A nanobody against a DUF6968 domain-containing protein

Our starting design is a nanobody that lies across helices of a DUF6968 domain-containing protein from Acetobacteraceae and reaches onto neighboring strands. All structures and binding outcomes here are computational estimates, and none has been measured. Numbering is sequential along each chain, not by an antibody scheme.

Target: MDERADDVFATRTLEVDGVPCFHLRVFKPMPEDDGAYWRCRYVIEGPLTRHSGSQCGIDGMQALLHAIYILGVEAELSEENLTGRLSWDGQSKHFGFPPGDADPGRAEVIRLAQQSQSK

Starting nanobody: EVQLAESGGGLVEPGGSLRLSCAASGRSLSDLILGWGRQAPGKQRELVATILPSGKTFYVDSVKGRFTISRDNAKNTVYLQMNSLKPEDTAVYYCNAYDPSRGGPVPWSWGQGTQVTVSS

A model of the two together, with the target as the first chain:
Amino acid sequence: MDERADDVFATRTLEVDGVPCFHLRVFKPMPEDDGAYWRCRYVIEGPLTRHSGSQCGIDGMQALLHAIYILGVEAELSEENLTGRLSWDGQSKHFGFPPGDADPGRAEVIRLAQQSQSK
Amino acid sequence: EVQLAESGGGLVEPGGSLRLSCAASGRSLSDLILGWGRQAPGKQRELVATILPSGKTFYVDSVKGRFTISRDNAKNTVYLQMNSLKPEDTAVYYCNAYDPSRGGPVPWSWGQGTQVTVSS
């Protein structure tokens, strides 16, 4: 039995060409080093995207927010999205992750990724 | 806050190669969005390569196929391998780390830069 499945804290599922098969999971933030910091693990599983990682914070809230930010960037820049196949509840403007378009640095990375999609 | 130090710049003939290194301290690079930018004389600094925590990479068209960004998490170092160098690649090269947890108007940490000069 996969003990990590029991620790899943929240999920989001996006559609790839209308099929709900792009899964994002965050795990319960856990203290490390006797509470000196916290770690939040995350997983992305889609037809063209497979990645797991973690983020740290000074508490569970910050570790979780960091993990959610990275999930948003990875979904936006996924092959599924860059080829126009990703949607959330039938729309593709946003996948429900902060900070959206308000982050100029994120916008610059997205512009670079879009250029990278040339033939 | 991450501290970044570039090295590996120099003078090279057209068609030559250089490998830039960027050592990081103060924070692990493994979970950050990393990149290389450059600033040519009289131009704005531009991001030319980036690598995500997932390992996915992106490049501006002018360097695609010639430059390769990579990361060694054990050494806390990001690299830029530059092949088939052209005079228009002449610039100061800066490594950067985009820390998604930083707020405010400048969410990037940038190094001091290393000069790359491509001339015959």
């Amino acid at each position: 039995m996969d003990e990590r499945a029991d620790d899943v804290f929240a999920t989001r599922t996006l559609e790839v060409d209308g099929v709900p098969c792009f899964h994002l999971r965050v795990f319960k933030p856990m203290p490390e080093d006797d509470g000196a910091y916290w770690r939040c693990r995350y997983v992305i599983e889609g037809p063209l995207t497979r990645h797991s990682g973690s983020q740290c914070g000074i508490d569970g809230m910050q570790a979780l927010l960091h993990a959610i930010y990275i999930l948003g960037v990875e979904a936006e820049l996924s092959e599924e999205n860059l080829t126009g196949r990703l949607s959330w509840d039938g729309q593709s403007k946003h996948f429900g992750f902060p900070p959206g378009d308000a982050d100029p640095g994120r916008a610059e990375v997205i512009r670079l990724a879009q250029q990278s999609q040339s033939k | 806050e991450v501290q970044l130090a570039e090295s590996g710049g120099g003078l090279v003939e057209p068609g030559g190669s250089l490998r830039l290194s960027c050592a990081a301290s103060g924070r692990s690079l493994s979970d950050l969005i990393l990149g290389w930018g450059r600033q040519a004389p009289g131009k704005q600094r531009e991001l030319v390569a980036t690598i995500l925590p997932s390992g996915k990479t992106f490049y501006v068209d002018s360097v695609k196929g010639r430059f390769t960004i990579s990361r060694d998490n054990a050494k806390n170092t990001v690299y830029l391998q530059m092949n088939s160098l052209k005079p228009e690649d002449t610039a100061v090269y800066y490594c950067n780390a985009y820390d998604p947890s930083r707020g405010g108007p400048v969410p990037w940490s940038w190094g001091q830069g290393t000069q790359v000069t491509v001339s015959s």

The binder's CDR1 meets target Gln55 and Val73. In CDR2, Leu52 and Phe58 rest against target Leu77, Ser54 hydrogen-bonds to target Glu74, and Lys56 pairs with target Glu79. Framework Leu47 and CDR3's Trp108 cover target Val109, while Tyr98 sits against target Tyr69 and Asp103. Every change is made in the binder, on the best design so far.

Design 1. Ser54→Gly in CDR2 with Pro100→Ala in CDR3 is predicted to disfavor binding, so we keep the start. Gly54 retains the backbone hydrogen bond to target Glu74 but loses the side-chain bond and the packing on target His51. Ala100 gains contact with target His66, apparently too little to compensate.

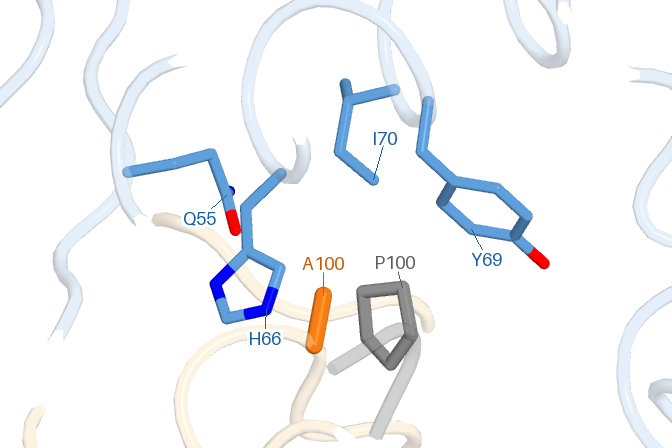
Pro100→Ala near target His66, Tyr69 and Ile70, with the old side chain gray, the new one orange and target residues blue. Throughout, dashed lines are the polar contacts of just the one model drawn; a bond that most other predictions lack is treated as absent in the text.

Design 2. The Ile33→Leu, Phe58→Pro variant should bind less tightly, and we set it aside. Phe58 spans target Leu77, Leu82, Leu112, Ala113 and Ser116, whereas proline reaches only Leu112. In CDR1, Leu33 slips off target Val73. Both changes give up hydrophobic packing, so either could be responsible.

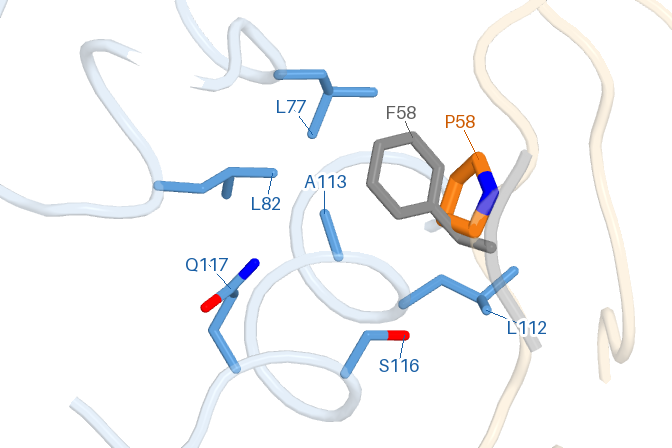
Phe58→Pro beside target Leu77, Leu82 and Leu112.

Design 3. Asp31→Glu with Tyr98→Leu is a keeper, with better predicted binding. The longer Glu31 reaches target Arg39, on a strand, for a salt bridge and keeps its backbone bond to target Gln55. Leu98 trades tyrosine's hydrogen bonds to target Tyr69 and Asp103 for packing on Tyr69 and Gly105. Either may help, and both go forward.

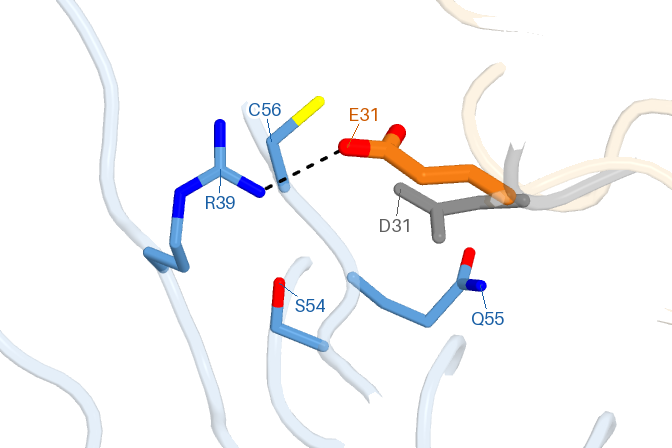
Asp31→Glu near target Arg39 and Gln55.

Design 4. With Ser54→Thr and Ser101→Gly, predicted binding is diminished, and design 3 stays. Threonine preserves serine's bonds to target Glu74, so its own contacts don't explain the drop. Elsewhere, Gly101 in CDR3 loses a backbone bond to target Gln62, and binder Glu31 swaps its salt bridge for hydrogen bonds.

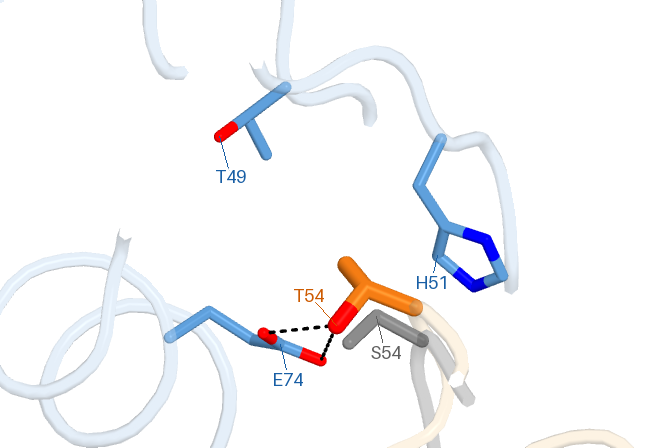
Ser54→Thr beside target His51 and Glu74.

Design 5. Arg27→His in CDR1 with Ser54→Glu is predicted to disfavor binding strongly, and we discard it. Arg27 only grazes the target, so probably has little to lose. Glu54, however, puts a negative charge beside target Glu74, where serine made hydrogen bonds. Repulsion is a likely cause.

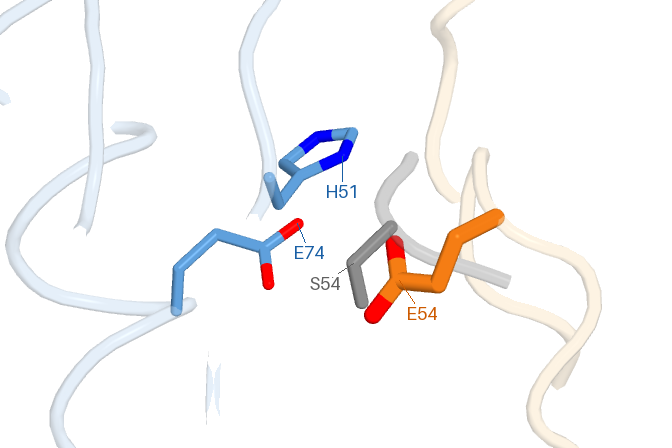
Ser54→Glu with target His51 and Glu74.

Design 6. The Leu32→Asn, Ser101→Gly variant should bind about as well as the best design so far, which we retain. Neither residue at CDR1 position 32 holds the target, and the backbone bond at 101 moves from target Gln62 to His66. Glycine's apparent harmlessness here points to Thr54 as the problem in design 4.

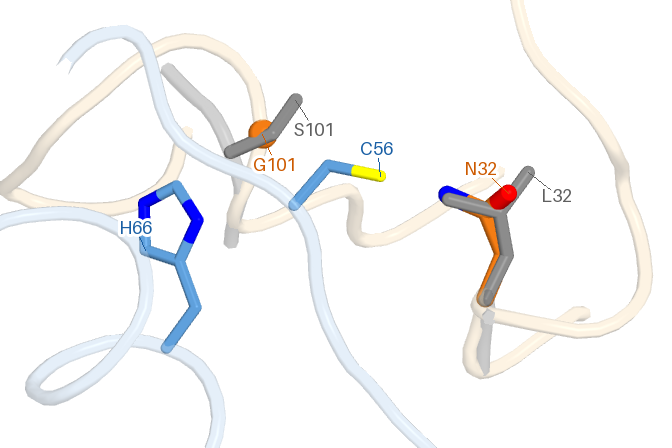
Leu32→Asn and Ser101→Gly, shown with target Cys56 and His66.

Design 7. Leu52→Lys with Ser54→Ile is one to drop, with far worse predicted binding. The complex cannot be placed reliably, so we have no new contacts to read. Plausibly, lysine suits target Leu77 poorly, and isoleucine has no hydroxyl to offer target Glu74.

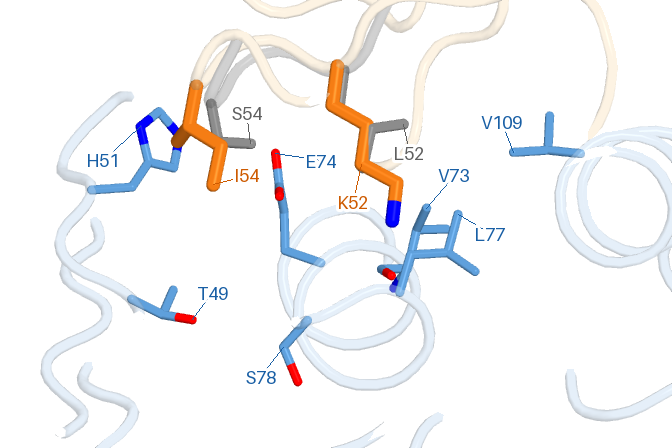
Leu52→Lys and Ser54→Ile, laid onto the earlier pose near target Glu74 and Leu77.

Design 8. With Tyr59→Asn in CDR2 and Ser101→Ala, predicted binding is roughly preserved, and we stay with design 3. The backbone bonds from position 59 to target Ser116 and from 101 to target Gln62 fade to glancing contacts. Neither seems essential.

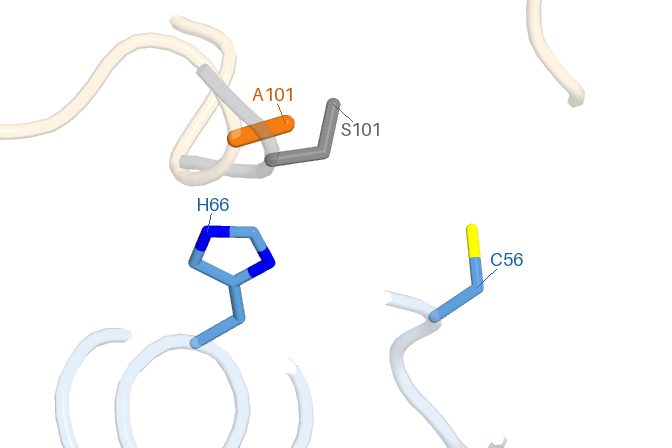
Ser101→Ala near target Cys56 and His66.

Design 9. Phe58→Glu with Tyr59→His is expected to weigh heavily against binding and is left behind. Glu58 still touches target Leu112 and Ala113 but lets go of Leu77, Leu82 and Ser116, and His59 loses the backbone bond. Since that bond seemed dispensable, the likelier culprit is a carboxylate on a greasy surface.

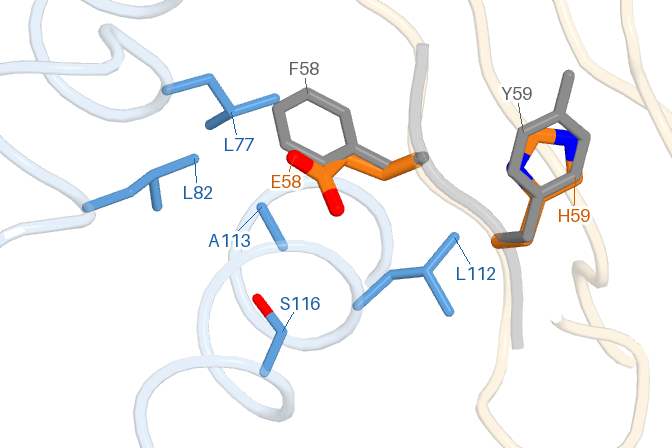
Phe58→Glu and Tyr59→His beside target Leu77, Leu112 and Ser116.

Design 10. The Tyr59→Ile, Ser101→Thr variant should bind about as well as design 3, which remains our base. Ile59 keeps the bond to target Ser116, as a backbone interaction needs no particular side chain. Thr101 exchanges the bond to target Gln62 for packing on His66.

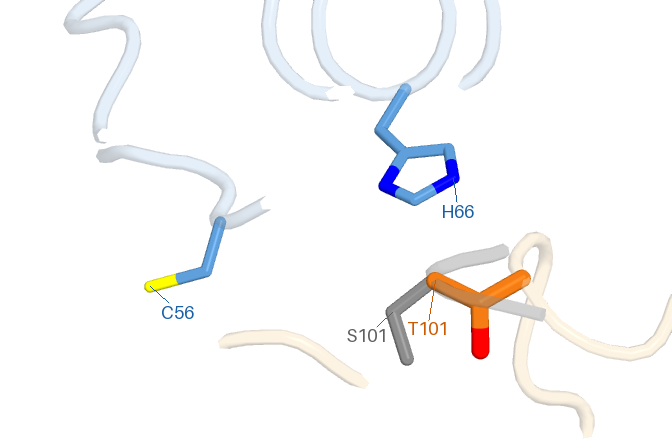
Ser101→Thr with target Cys56 and His66.

Design 11. Ser101→Asp with Gly103→Ser is predicted to bind better and becomes the best design so far. Asp101 hydrogen-bonds to target Gln62 and His66, polar partners that suit a carboxylate, while Ser103 loses glycine's backbone bond to His66. Binder Pro107 and Trp108 also settle against target Gly105. Aspartate is the more obvious contributor, but it is not tested alone.

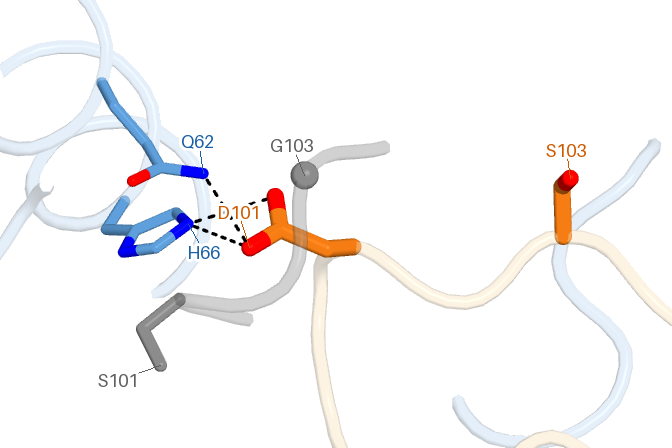
Ser101→Asp and Gly103→Ser near target Gln62 and His66, with the old binder laid onto the new pose.

Design 12. With Leu98→Ala and Pro100→Thr, predicted binding is sharply diminished, so design 11 stands. Alanine no longer reaches target Tyr69 or Gly105. Thr100 gains hydrogen bonds to target His66 but gives up proline's packing on Tyr69. This stretch of helix seems to value nonpolar cover over extra hydrogen bonds.

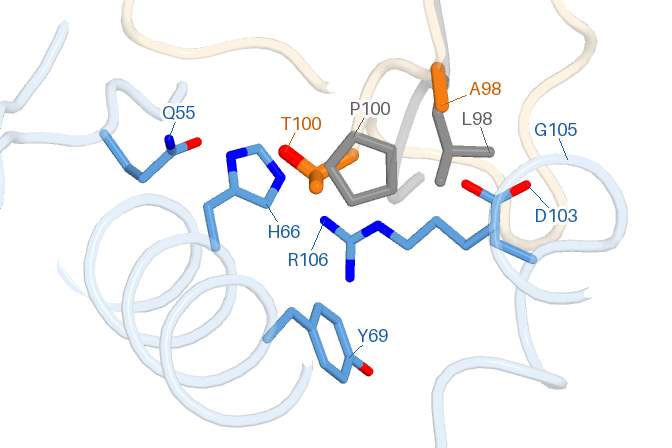
Leu98→Ala and Pro100→Thr near target His66, Tyr69 and Gly105.

Design 13. Phe58→Leu with Ser103→Leu is predicted to disfavor binding, and we pass over it. Position 103 makes no lasting contact either way. Leu58 holds target Leu77, Leu112 and Ala113 but misses Leu82 and Ser116, suggesting that this patch needs the ring's breadth as well as its hydrophobicity.

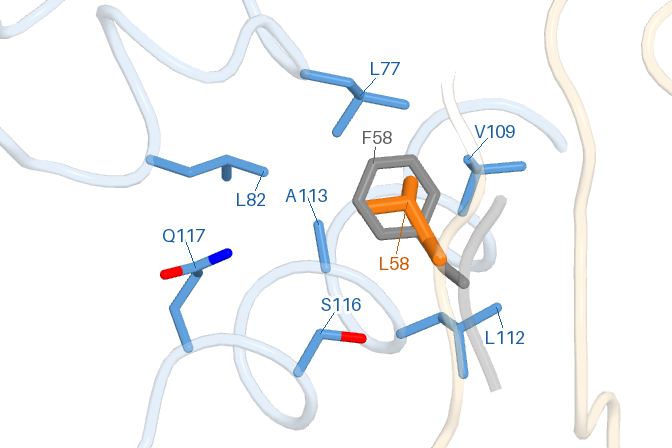
Phe58→Leu among target Leu77, Leu82, Leu112 and Ser116.

Design 14. The Pro53→Tyr, Trp108→His variant should bind far less tightly and is not kept. Pro53, in CDR2, had rested on target Ile70, and Trp108 on target Gly105 and Val109. No trustworthy arrangement emerges, so crowding by tyrosine and lost cover from the smaller histidine are only guesses.

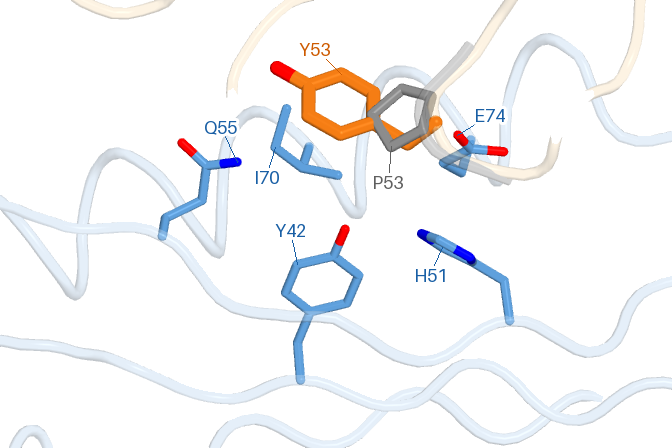
Pro53→Tyr near target His51, Ile70 and Glu74.

Design 15. Pro100→Phe with Pro105→Ser is one to keep, with stronger predicted binding, and both changes go forward. Phe100 packs on target His66 and Tyr69 as proline did, now offering an aromatic ring. Ser105 stays clear of the target, but binder Val106 gains packing on target Tyr69 and Asp103 as Pro107 lifts away. The ring, a reshaped loop, or both may explain the gain.

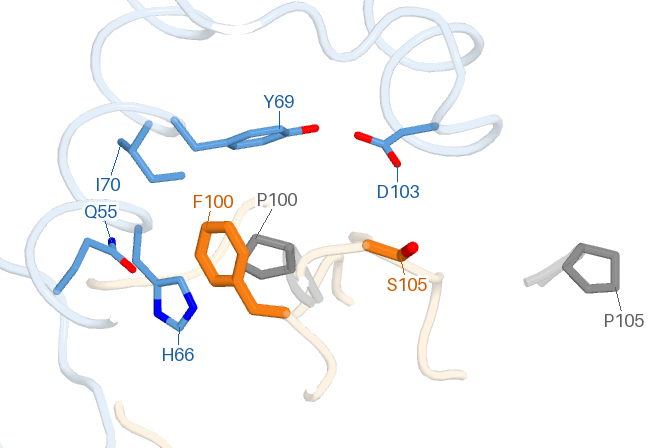
Pro100→Phe and Pro105→Ser, shown with target His66, Tyr69 and Asp103.

Design 16. With Ile33→Leu and Ser54→Asn, predicted binding falls steeply, and we keep design 15. Leu33 packs on target Ile70 and Val73 just as isoleucine does. Asn54 still touches target His51 and Glu74 but loses the hydrogen bonds to Glu74, making it the stronger suspect.

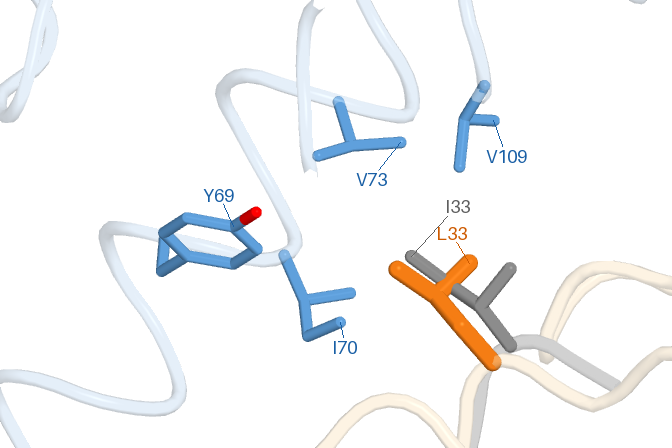
Ile33→Leu beside target Ile70 and Val73.

Design 17. Leu52→Glu with Leu98→Arg is predicted to disfavor binding strongly and is rejected. The binder's position is too uncertain to assign contacts. Both changes put charge where leucine had packed, at 52 against target Glu74 and Leu77 and at 98 against target Gly105, and Glu52 may also repel Glu74.

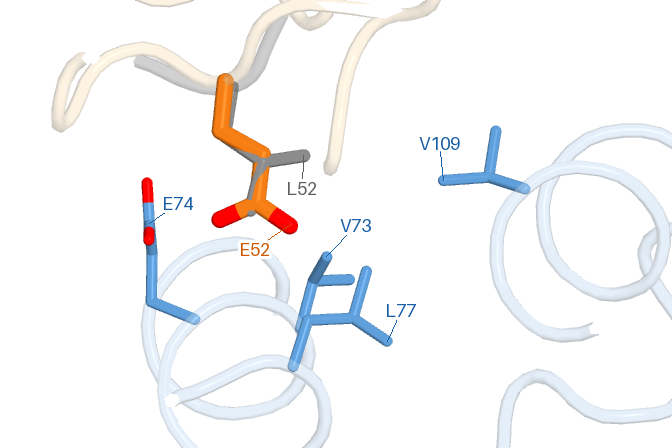
Leu52→Glu, laid onto the earlier pose near target Glu74 and Leu77.

The best overall is design 15, carrying Asp31→Glu, Tyr98→Leu, Pro100→Phe, Ser101→Asp, Gly103→Ser and Pro105→Ser. It is predicted to bind far better than the start, and its interface is modelled with confidence.

Final nanobody: EVQLAESGGGLVEPGGSLRLSCAASGRSLSELILGWGRQAPGKQRELVATILPSGKTFYVDSVKGRFTISRDNAKNTVYLQMNSLKPEDTAVYYCNALDFDRSGSVPWSWGQGTQVTVSS

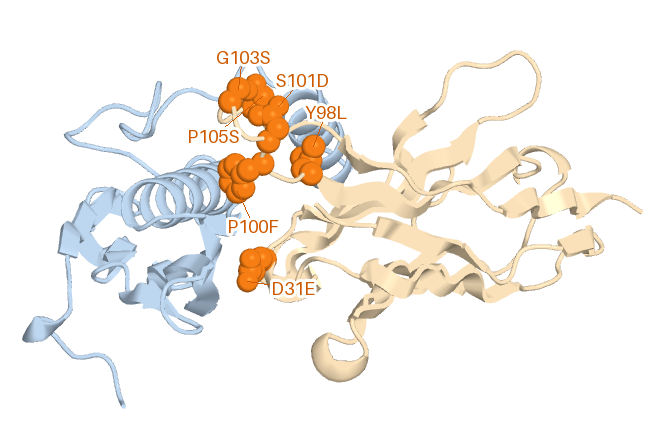
The final complex, with the target pale blue, the binder pale orange and side chains that differ from the start as orange spheres.

So what does this target want? Remembering that changes came in pairs, the predictions favor a hydrophobic center. Binder Phe58 spreads over the patch around target Leu77 and Leu112, supported by Leu47, Leu52 and Trp108. Along CDR3, they favor leucine at 98 against target Gly105 and phenylalanine at 100 against target His66 and Tyr69.

Among polar contacts, they favor serine at binder position 54, small and bonded to target Glu74; every design replacing it fares worse, even with threonine. Glu31 and Lys56 supply charges complementary to target Arg39 and Glu79. Asp101 comes with a gain, though its hydrogen bonds are not evident in the final model, and positions 32 and 59 appear more forgiving. The predictions argue against charge at 52, 58 or 98, an acid facing target Glu74, and a smaller side chain at 58 or in place of Leu98.